# Side-chain swaps in a minibinder against histidinol-phosphatase

The target is histidinol-phosphatase.

Target sequence: MPVTVQFMRRIAEAAAAETLPRFRQQGAVSNKLSGGFDPVTEADREAERAIRALINAEFPDHGILGEEHGIENASSSHVWVIDPIDGTRAYISGLPVWGTLVGLTVDGDSVAGLMSQPFTGELYYANASGSHYEGPGGSRKLSTRKTTSLADATLFTTTPALFKGEKRKLYDRLESQVRLARYGTDCYAFAMVASGNADIVADPGLQPYDIVALIPIIEKAGGVVTTFSGGPAEKGGDILASATPELHAAAMEILNG

Starting binder sequence: MKTVEELRELLRTDPEAFEAAYEEQVMALVFGGKLSKEFKDEADRLNKAREANKYRREKEAAQ

Computed backbone of the complex, before any changes:
Amino acid sequence: MPVTVQFMRRIAEAAAAETLPRFRQQGAVSNKLSGGFDPVTEADREAERAIRALINAEFPDHGILGEEHGIENASSSHVWVIDPIDGTRAYISGLPVWGTLVGLTVDGDSVAGLMSQPFTGELYYANASGSHYEGPGGSRKLSTRKTTSLADATLFTTTPALFKGEKRKLYDRLESQVRLARYGTDCYAFAMVASGNADIVADPGLQPYDIVALIPIIEKAGGVVTTFSGGPAEKGGDILASATPELHAAAMEILNG
Amino acid sequence: MKTVEELRELLRTDPEAFEAAYEEQVMALVFGGKLSKEFKDEADRLNKAREANKYRREKEAAQ
């Protein structure tokens, strides 16, 4: 059952038709007296509904798990996992580092996925042919950067504030050993590792919707994605993604104390 | 792990507790975990009830 780039583009376009019109439209009028709606919630729900319609038409026997509309065809071995707007805080702030995430699991393993940022015109995807980019600058196959030392690495996390207690001390130790740390880019940071522009992402407390699509994008580009303890990332949790196995091992050693 | 009957009661009486328990069981279903046959058989129907309840609550909050 091939997942084609043509199908992935259709998914990305259908979601964008709901997310883009509501992006950067935050004005002085955004309370219940003006209509009682929340543009982010409406965009999320409508984008997920549109994605579901395409999946149901193309793969009627597949299951779908989405944050907004829950589980459908729960017994299927093939389950699509949808987060129409990953990075809602970036979205409401007008920062184009949010993404539409759609991944496919087969028996619980992520095998294909996409991240779309439609404002910049970027599509990152992985399928049987590998990990790929389409967007500004033209299409290319993705490959992680070959950084093997923490001292040369760029590290991303959403915010250090999400690490609590001992986890924060371990995170701070990791950050102190890298060349550069950046924050606030949610799913987009993972795409930057796959594309060879960053080296490590460490994010605590992710849901499956936040990571399933990104796993094959990074892995088929040569990277590694696991929990902080080295287990499968599909269930979410504390997630580490690295450009090389050497970086991954080094970062894991620090994050586990 | 909640039974289907317990989940239906929670949906009615404590939607936040329902969401937490239901989400946990759905994740076990998709990504591998021990679940009752009853939950596997009823997950889609539970989701439909969840959606109907969520719509009703949001409509009431918007009033």
């Amino acid at each position: 059952m091939p997942v084609t780039v043509q199908f992935m583009r259709r998914i990305a376009e259908a979601a964008a038709a709901e997310t883009l019109p509501r992006f950067r439209q935050q004005g002085a009028v955004s309370n219940k007296l003006s209509g009682g709606f929340d543009p982010v919630t409406e965009a999320d729900r409508e984008a997920e509904r549109a994605i579901r319609a395409l999946i149901n038409a193309e793969f009627p026997d597949h299951g779908i798990l989405g944050e907004e509309h829950g589980i459908e065809n729960a017994s299927s071995s093939h389950v699509w996992v949808i987060d129409p707007i990953d990075g809602t805080r970036a979205y409401i702030s007008g920062l184009p580092v949010w993404g539409t995430l759609v991944g496919l699991t087969v028996d619980g393993d992520s095998v294909a996925g996409l991240m779309s940022q439609p404002f910049t015109g970027e599509l990152y995807y992985a399928n049987a042919s590998g990990s790929h980019y389409e967007g500004p600058g033209g299409s290319r196959k993705l490959s992680t950067r070959k950084t093997t030392s923490l001292a040369d690495a760029t590290l991303f996390t959403t915010t250090p504030a999400l690490f609590k207690g001992e986890k924060r001390k371990l995170y701070d130790r990791l950050e102190s050993q890298v060349r550069l740390a950046r924050y606030g880019t949610d799913c987009y940071a993972f795409a930057m590792v796959a594309s060879g522009n960053a080296d490590i992402v460490a994010d605590p407390g992710l849901q499956p919707y936040d990571i399933v699509a990104l796993i094959p994008i990074i892995e088929k580009a040569g990277g590694v994605v696991t929990t902080f303890s080295g287990g499968p990332a599909e269930k979410g949790g504390d997630i580490l993604a690295s450009a090389t196995p050497e970086l991954h091992a080094a970062a894991m050693e620090i994050l586990n104390g | 792990m909640k039974t289907v009957e317990e989940l239906r009661e929670l949906l009615r009486t404590d939607p936040e507790a329902f969401e937490a328990a239901y989400e946990e069981q759905v994740m076990a279903l998709v990504f591998g975990g021990k679940l009752s046959k009853e939950f596997k058989d009823e997950a889609d129907r539970l989701n439909k009830a969840r959606e109907a309840n969520k719509y009703r609550r949001e409509k009431e909050a918007a009033q």

Every structure and outcome here comes from computational prediction, and none has been measured in an experiment.

## Mutant 1

E23->Q/N47->E/E51->F scores about level with the starting design, which remains the parent sequence. In binder helix 2, E23 only grazes target Q207 and Y209, and glutamine makes no lasting contact. In helix 3, E47 still lies against target G70 and I71 but loses asparagine's hydrogen bonds to the H69 and I71 backbone, as expected without an amide donor. F51 gives up a hydrogen bond to target H69 and merely brushes it. The contacts do not explain why these losses cost so little.

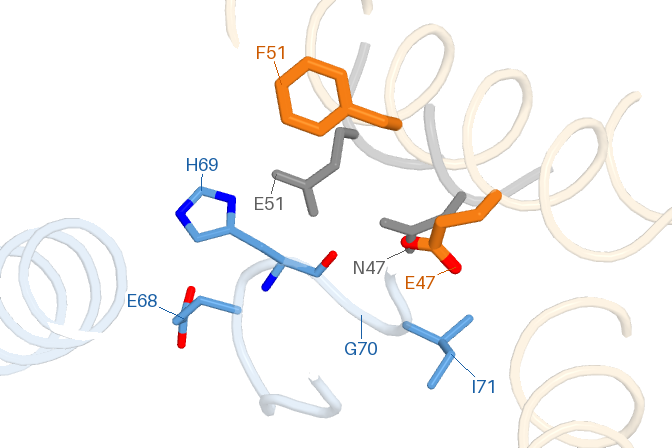
N47->E/E51->F near target H69, G70 and I71, with old side chains gray, new ones orange and target residues blue. Only one of the repeated predictions is pictured each time, with dashes for its possible hydrogen bonds; the description keeps to bonds found in a majority of the models.

## Mutant 2

L29->I/D44->S/K54->Q is predicted to weaken binding, so the parent stays. Binder I29, in helix 2, rests on target A74 as leucine does. In helix 3, D44 packs on target N73 and hydrogen-bonds to the N73 and A74 backbone, whereas the shorter serine keeps only the N73 bond. Q54 removes a positive charge near target R45 but loses a bond to the target E68 backbone. Binder N47 also lets go of target I71. A looser hold on this stretch probably outweighs the relief from charge repulsion.

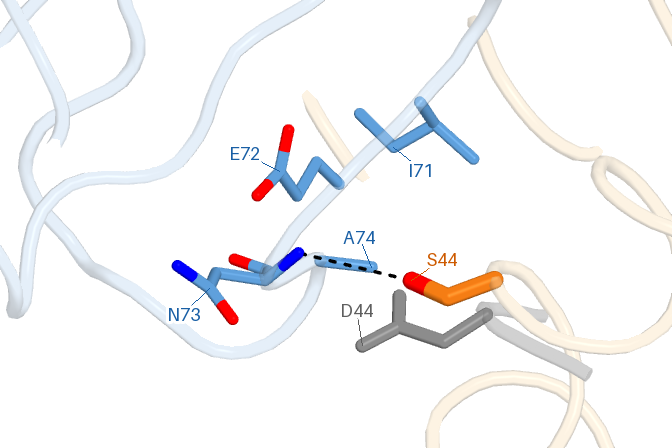
D44->S beside target I71, E72, N73 and A74.

## Mutant 3

M27->F/R56->Y/E60->M scores above the parent and replaces it. Binder F27, in helix 2, covers the same target residues as methionine: L65, P208 and Y209. A rigid aromatic ring may suit this largely nonpolar patch better than a flexible chain. Helix 3 positions 56 and 60 have no stable target contact before or after, while binder E23 gains a hydrogen bond to target Q207. No single swap can be credited.

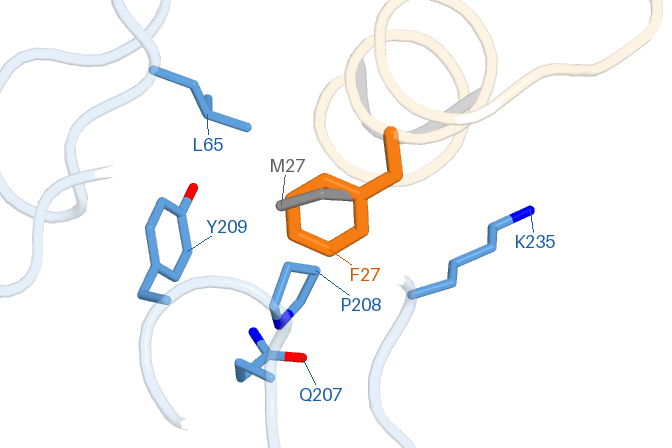
M27->F among target L65, Q207, P208, Y209 and K235.

## Mutant 4

P15->R/K48->H/N53->D is predicted to improve binding, and all three swaps are carried forward. Binder position 15, in helix 2, and positions 48 and 53, in helix 3, make no lasting contact in either form. Elsewhere, binder F31 picks up target V81 and T105, and the backbone of binder G32 hydrogen-bonds to target K235. The swaps may help indirectly by changing how helix 2 settles.

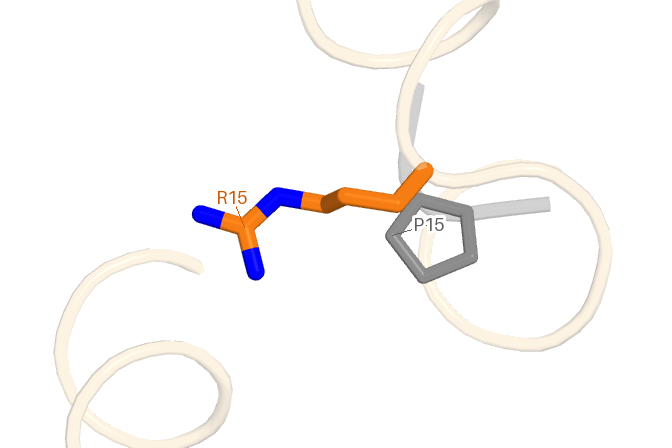
P15->R, with no target residue near enough to draw.

## Mutant 5

Y22->F/F31->L/K54->I/A61->Q scores below the parent and is set aside. Binder F31, in helix 2, fills a pocket lined by target L65, V81, T105, P208, V212, E234 and K235. The smaller leucine touches G108 but no longer reaches L65, V81, T105 or V212, and underfilling this pocket is a plausible cause. Binder position 22 skims target I71 either way. In helix 3, I54 loses the bond to the target E68 backbone, and Q61 loses a faint touch on target G35. Binder V30 also leaves target L65, G32 loses its bond, and E23 trades target Q207 for Y209.

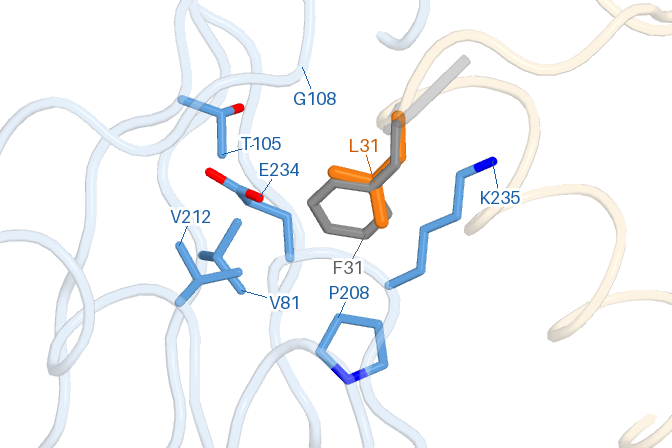
F31->L amid target V81, T105, G108, P208, V212, E234 and K235.

## Mutant 6

With E23->Q/L35->N/S36->N/E38->D, predicted binding strengthens, giving a new parent sequence. Binder Q23 retains only light contact with target Q207 and Y209, without glutamate's hydrogen bond. In the loop after helix 2, positions 35 and 36 stay off the target, but D38 forms a salt bridge with target K235 that E38 does not.

The binder also shifts. Its A49 now packs on target A74 and S75, and its D53 hydrogen-bonds to the target N73 backbone. Binder D44 loses its bond to that backbone, L29 eases off target A74, and G32 loses its bond to target K235. The gain may reflect the new placement as much as the salt bridge.

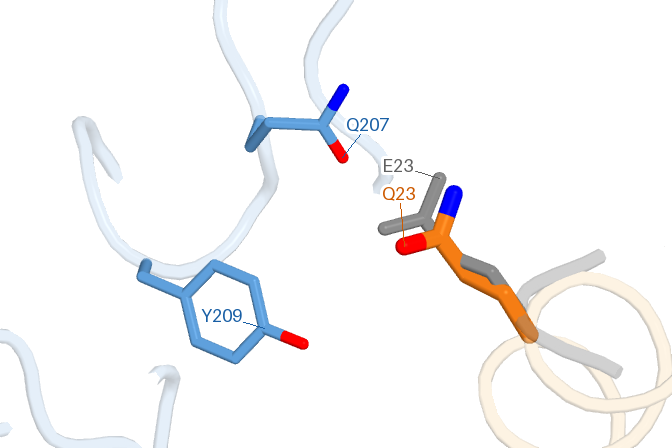
E23->Q next to target Q207 and Y209.

## Mutant 7

F31->Y/D53->G/Y56->F/K59->E is predicted to impair binding severely, and the parent is kept. The mutant cannot be placed reliably, so explanations rest on the parent's contacts. Binder Y31 would bring a hydroxyl into a largely nonpolar pocket. In helix 3, glycine removes the carboxylate with which D53 holds the target N73 and A74 backbone. Binder Y56 now lies on target H69, I71 and E72, and phenylalanine could not keep its hydrogen bond to E72. Binder K59, whose charge is reversed, only brushes target H69 and G70. Several of these changes could contribute.

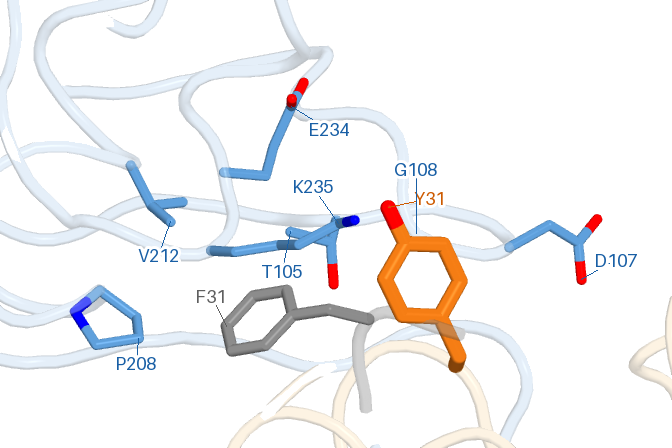
F31->Y with target T105, P208, V212, E234 and K235.

## Mutant 8

F27->D/L29->Y/M60->Q falls far below the parent in score and is dropped. No dependable binding position emerges. Aspartate puts a charge where binder F27 covers target L65 and P208, a likely penalty because burying a carboxylate strips away its water. Tyrosine adds bulk where binder L29 grazes target A74, and glutamine is more polar than binder M60, which in the parent rests on target H69.

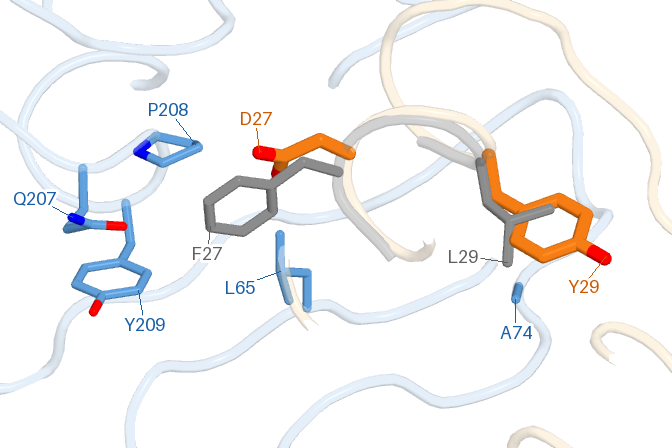
F27->D/L29->Y near target L65, A74, P208 and Y209.

## Mutant 9

For D38->K/A49->M/D53->L, the prediction is much weaker binding, and the parent stands. The mutant's placement is uncertain. Binder K38 would turn the salt bridge with target K235 into a meeting of like charges. Methionine may crowd the spot where binder A49 meets target A74 and S75. Leucine, like glycine earlier, cannot accept the backbone hydrogen bonds that binder D53 receives from this target loop.

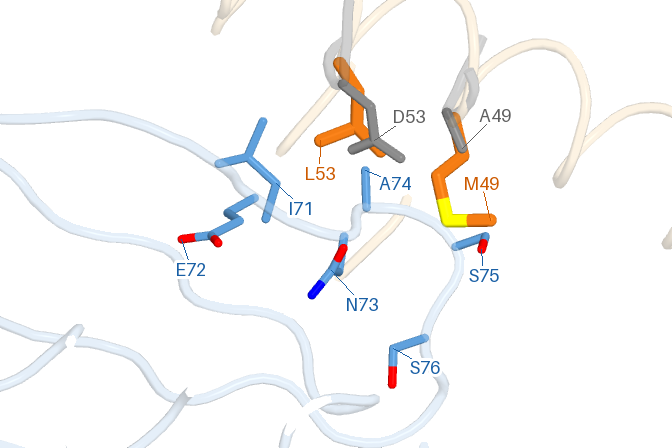
A49->M/D53->L, overlaid on the parent's pose, beside target N73, A74 and S75.

## Mutant 10

V30->I/F31->P/A49->Y scores far below the parent, finds no trustworthy pose and is discarded. Proline removes the pocket-filling ring of binder F31 and, lacking a backbone NH, may distort the end of helix 2. Isoleucine enlarges binder V30, which sits on target V79. Tyrosine at binder position 49 may, like methionine, be too large beside target A74 and S75.

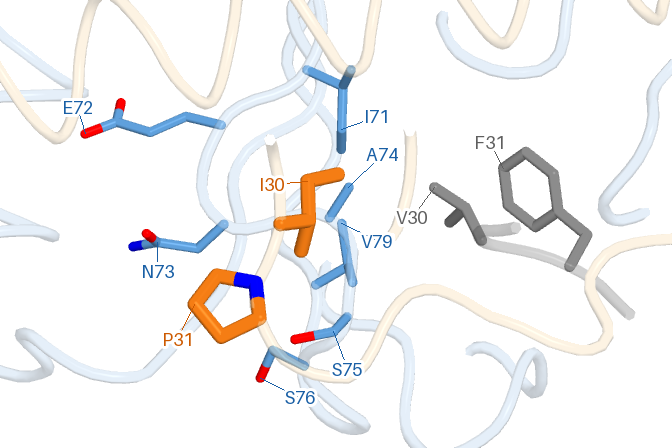
V30->I/F31->P, overlaid on the parent's pose, with target I71, A74 and V79.

## Mutant 11

K34->R/D38->M/R45->M is predicted to weaken binding greatly, leaving the parent in place. Again the binder has no reliable position. In the parent, loop residue K34 lightly touches target D107, and arginine preserves its charge. Binder R45, in helix 3, only skims target A74 and S75. The clearest loss is the acid at binder position 38, since methionine, like lysine, cannot form a salt bridge with target K235. Its share of the decline is unknown.

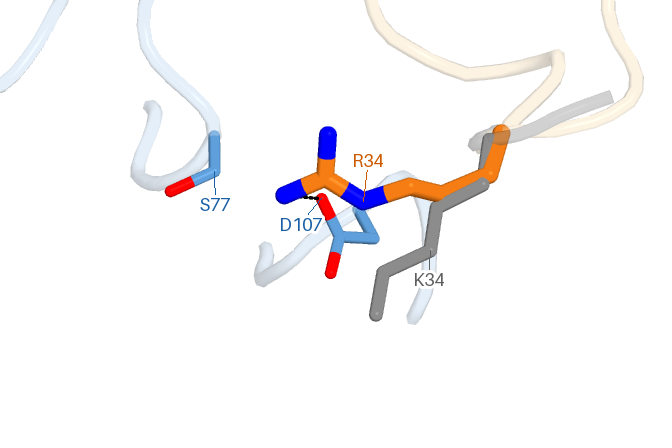
K34->R near target S77 and D107.

## Mutant 12

A large predicted loss of binding follows Q23->V/V30->A/L46->N, which is not retained and has no dependable pose. Binder Q23 has only glancing contact with target Q207 and Y209, as does helix 3 residue L46 with target S75. Alanine at binder position 30 may leave a gap over target V79, although making position 46 polar could also disturb the binder's own packing.

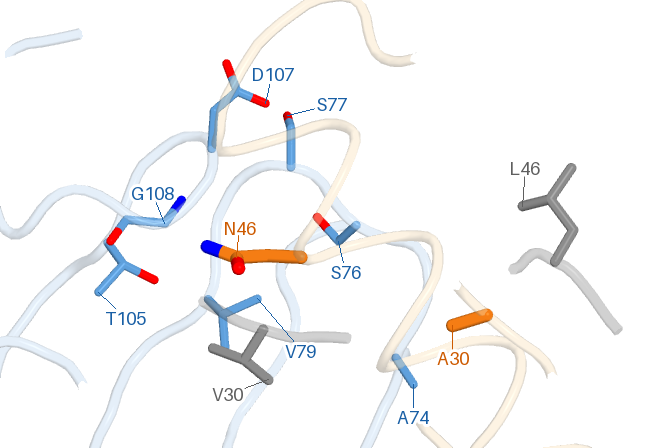
V30->A/L46->N, overlaid on the parent's pose, with target A74, S76, V79 and T105.

## Mutant 13

V30->I/R45->H/L46->Y also scores far below the parent, which is unchanged. Binder I30 reaches target L65 and I71 as well as V79, and binder L29 returns to target A74. However, the binder shifts: H45 and Y46 lose their predecessors' light contacts, A49 leaves target A74 and S75, and D53 loses its bond to the target N73 backbone. Extra packing by helix 2 apparently cannot make up for loosening helix 3.

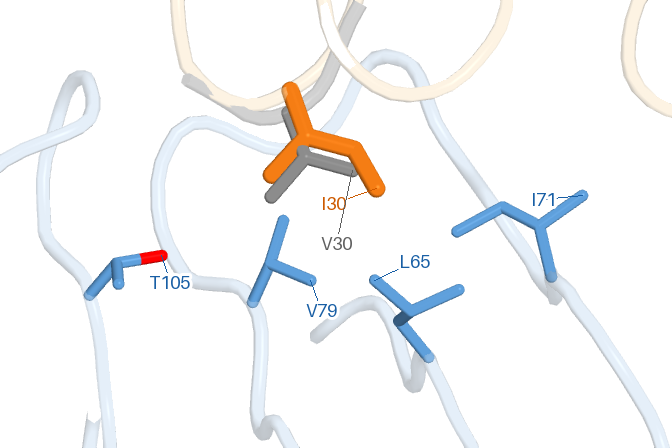
V30->I among target L65, I71, V79 and T105.

## Mutant 14

F31->R/K34->Y/Q63->I is predicted to impair binding sharply and is not adopted. Without a reliable pose, the likeliest explanation is that binder R31 brings a charge into the pocket that phenylalanine fills. Binder Y34 also removes the positive charge near target D107. At the binder's C-terminus, isoleucine replaces a glutamine that scarcely reaches target R49 and H69.

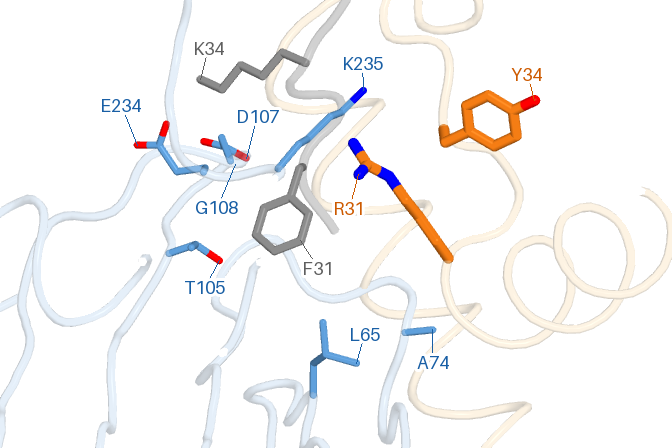
F31->R/K34->Y, overlaid on the parent's pose, near target L65, T105, D107, E234 and K235.

## Mutant 15

E51->F alone scores above the parent and becomes the new parent sequence. By now this helix 3 position has no lasting target contact with either side chain. Binder R45 gains a hydrogen bond to the target S75 backbone, while binder F31 loses touch with target V81. The benefit belongs to this swap but appears indirect, and the contacts do not reveal its cause. The same swap brings no net gain in mutant 1, with different companions and an earlier pose, so context seems to matter.

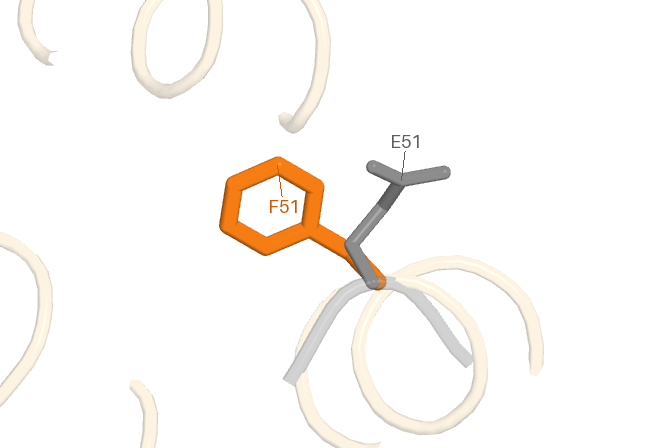
E51->F, with no target residue close enough to show.

## Mutant 16

N47->E/R50->K/K54->E/R57->K leaves predicted binding essentially unchanged, so the parent is retained. None of these binder helix 3 positions holds a stable target contact before or after. Although N47 and K54 contact the target in the starting design, they no longer do, which probably explains why even a charge reversal is tolerated.

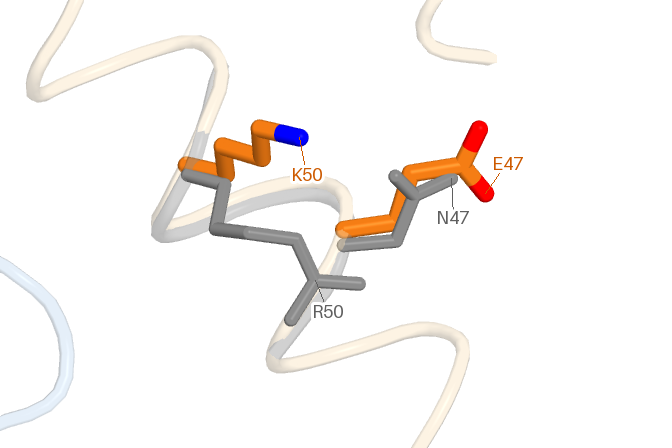
N47->E/R50->K, with no target residue within drawing range.

## What the target wants from a binder

The best design is mutant 15, which also carries the swaps of mutants 3, 4 and 6. It scores far above the starting design, and its interface is predicted with confidence.

Final binder sequence: MKTVEELRELLRTDREAFEAAYQEQVFALVFGGKNNKDFKDEADRLNHARFADKYYREKMAAQ

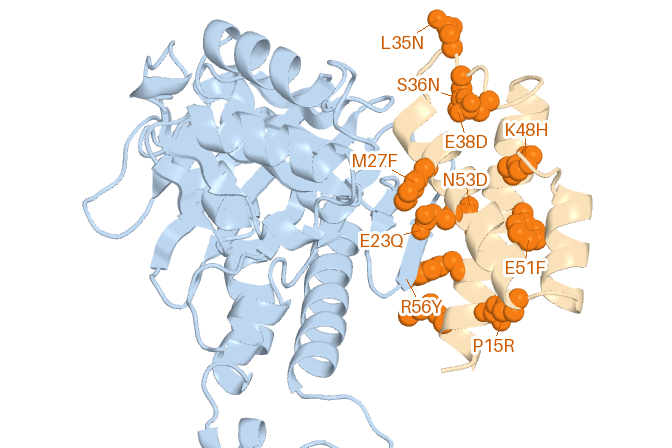
The whole final complex, with the target pale blue, the binder pale orange and side chains that differ from the start as orange spheres.

The predictions favor a nonpolar face on helix 2. Binder V26 rests on target I71, F27 on L65 and P208, and V30 on V79, while F31 fills the pocket formed by target L65, T105, P208, V212, E234 and K235. Phenylalanine at 27 and 31 and valine at 30 are the best-supported choices. In the following loop, binder K34 lies against target D107. An acid at binder position 38 also looks preferable, although its salt bridge is not among the final design's main contacts.

Along helix 3, the predictions favor close fit and hydrogen bonds to the target's backbone. The small binder A49 fits against target A74 and S75, R45 bonds to the S75 backbone, and D53 bonds to that of N73 and A74. Binder Y56 packs on target H69, I71 and E72 and hydrogen-bonds to R52 and E72, while binder K59 bonds to the target H69 backbone and M60 rests on that residue. Phenylalanine at binder position 51 helps without touching the target, and positions 47, 50, 54 and 57 appear tolerant.

The predictions argue against a charge at binder position 27 or 31, a smaller or more polar replacement for F31, resizing V30, adding bulk at 49, and removing the acids at 38 and 53. Each of these is tested only alongside other swaps, so each warning remains an inference.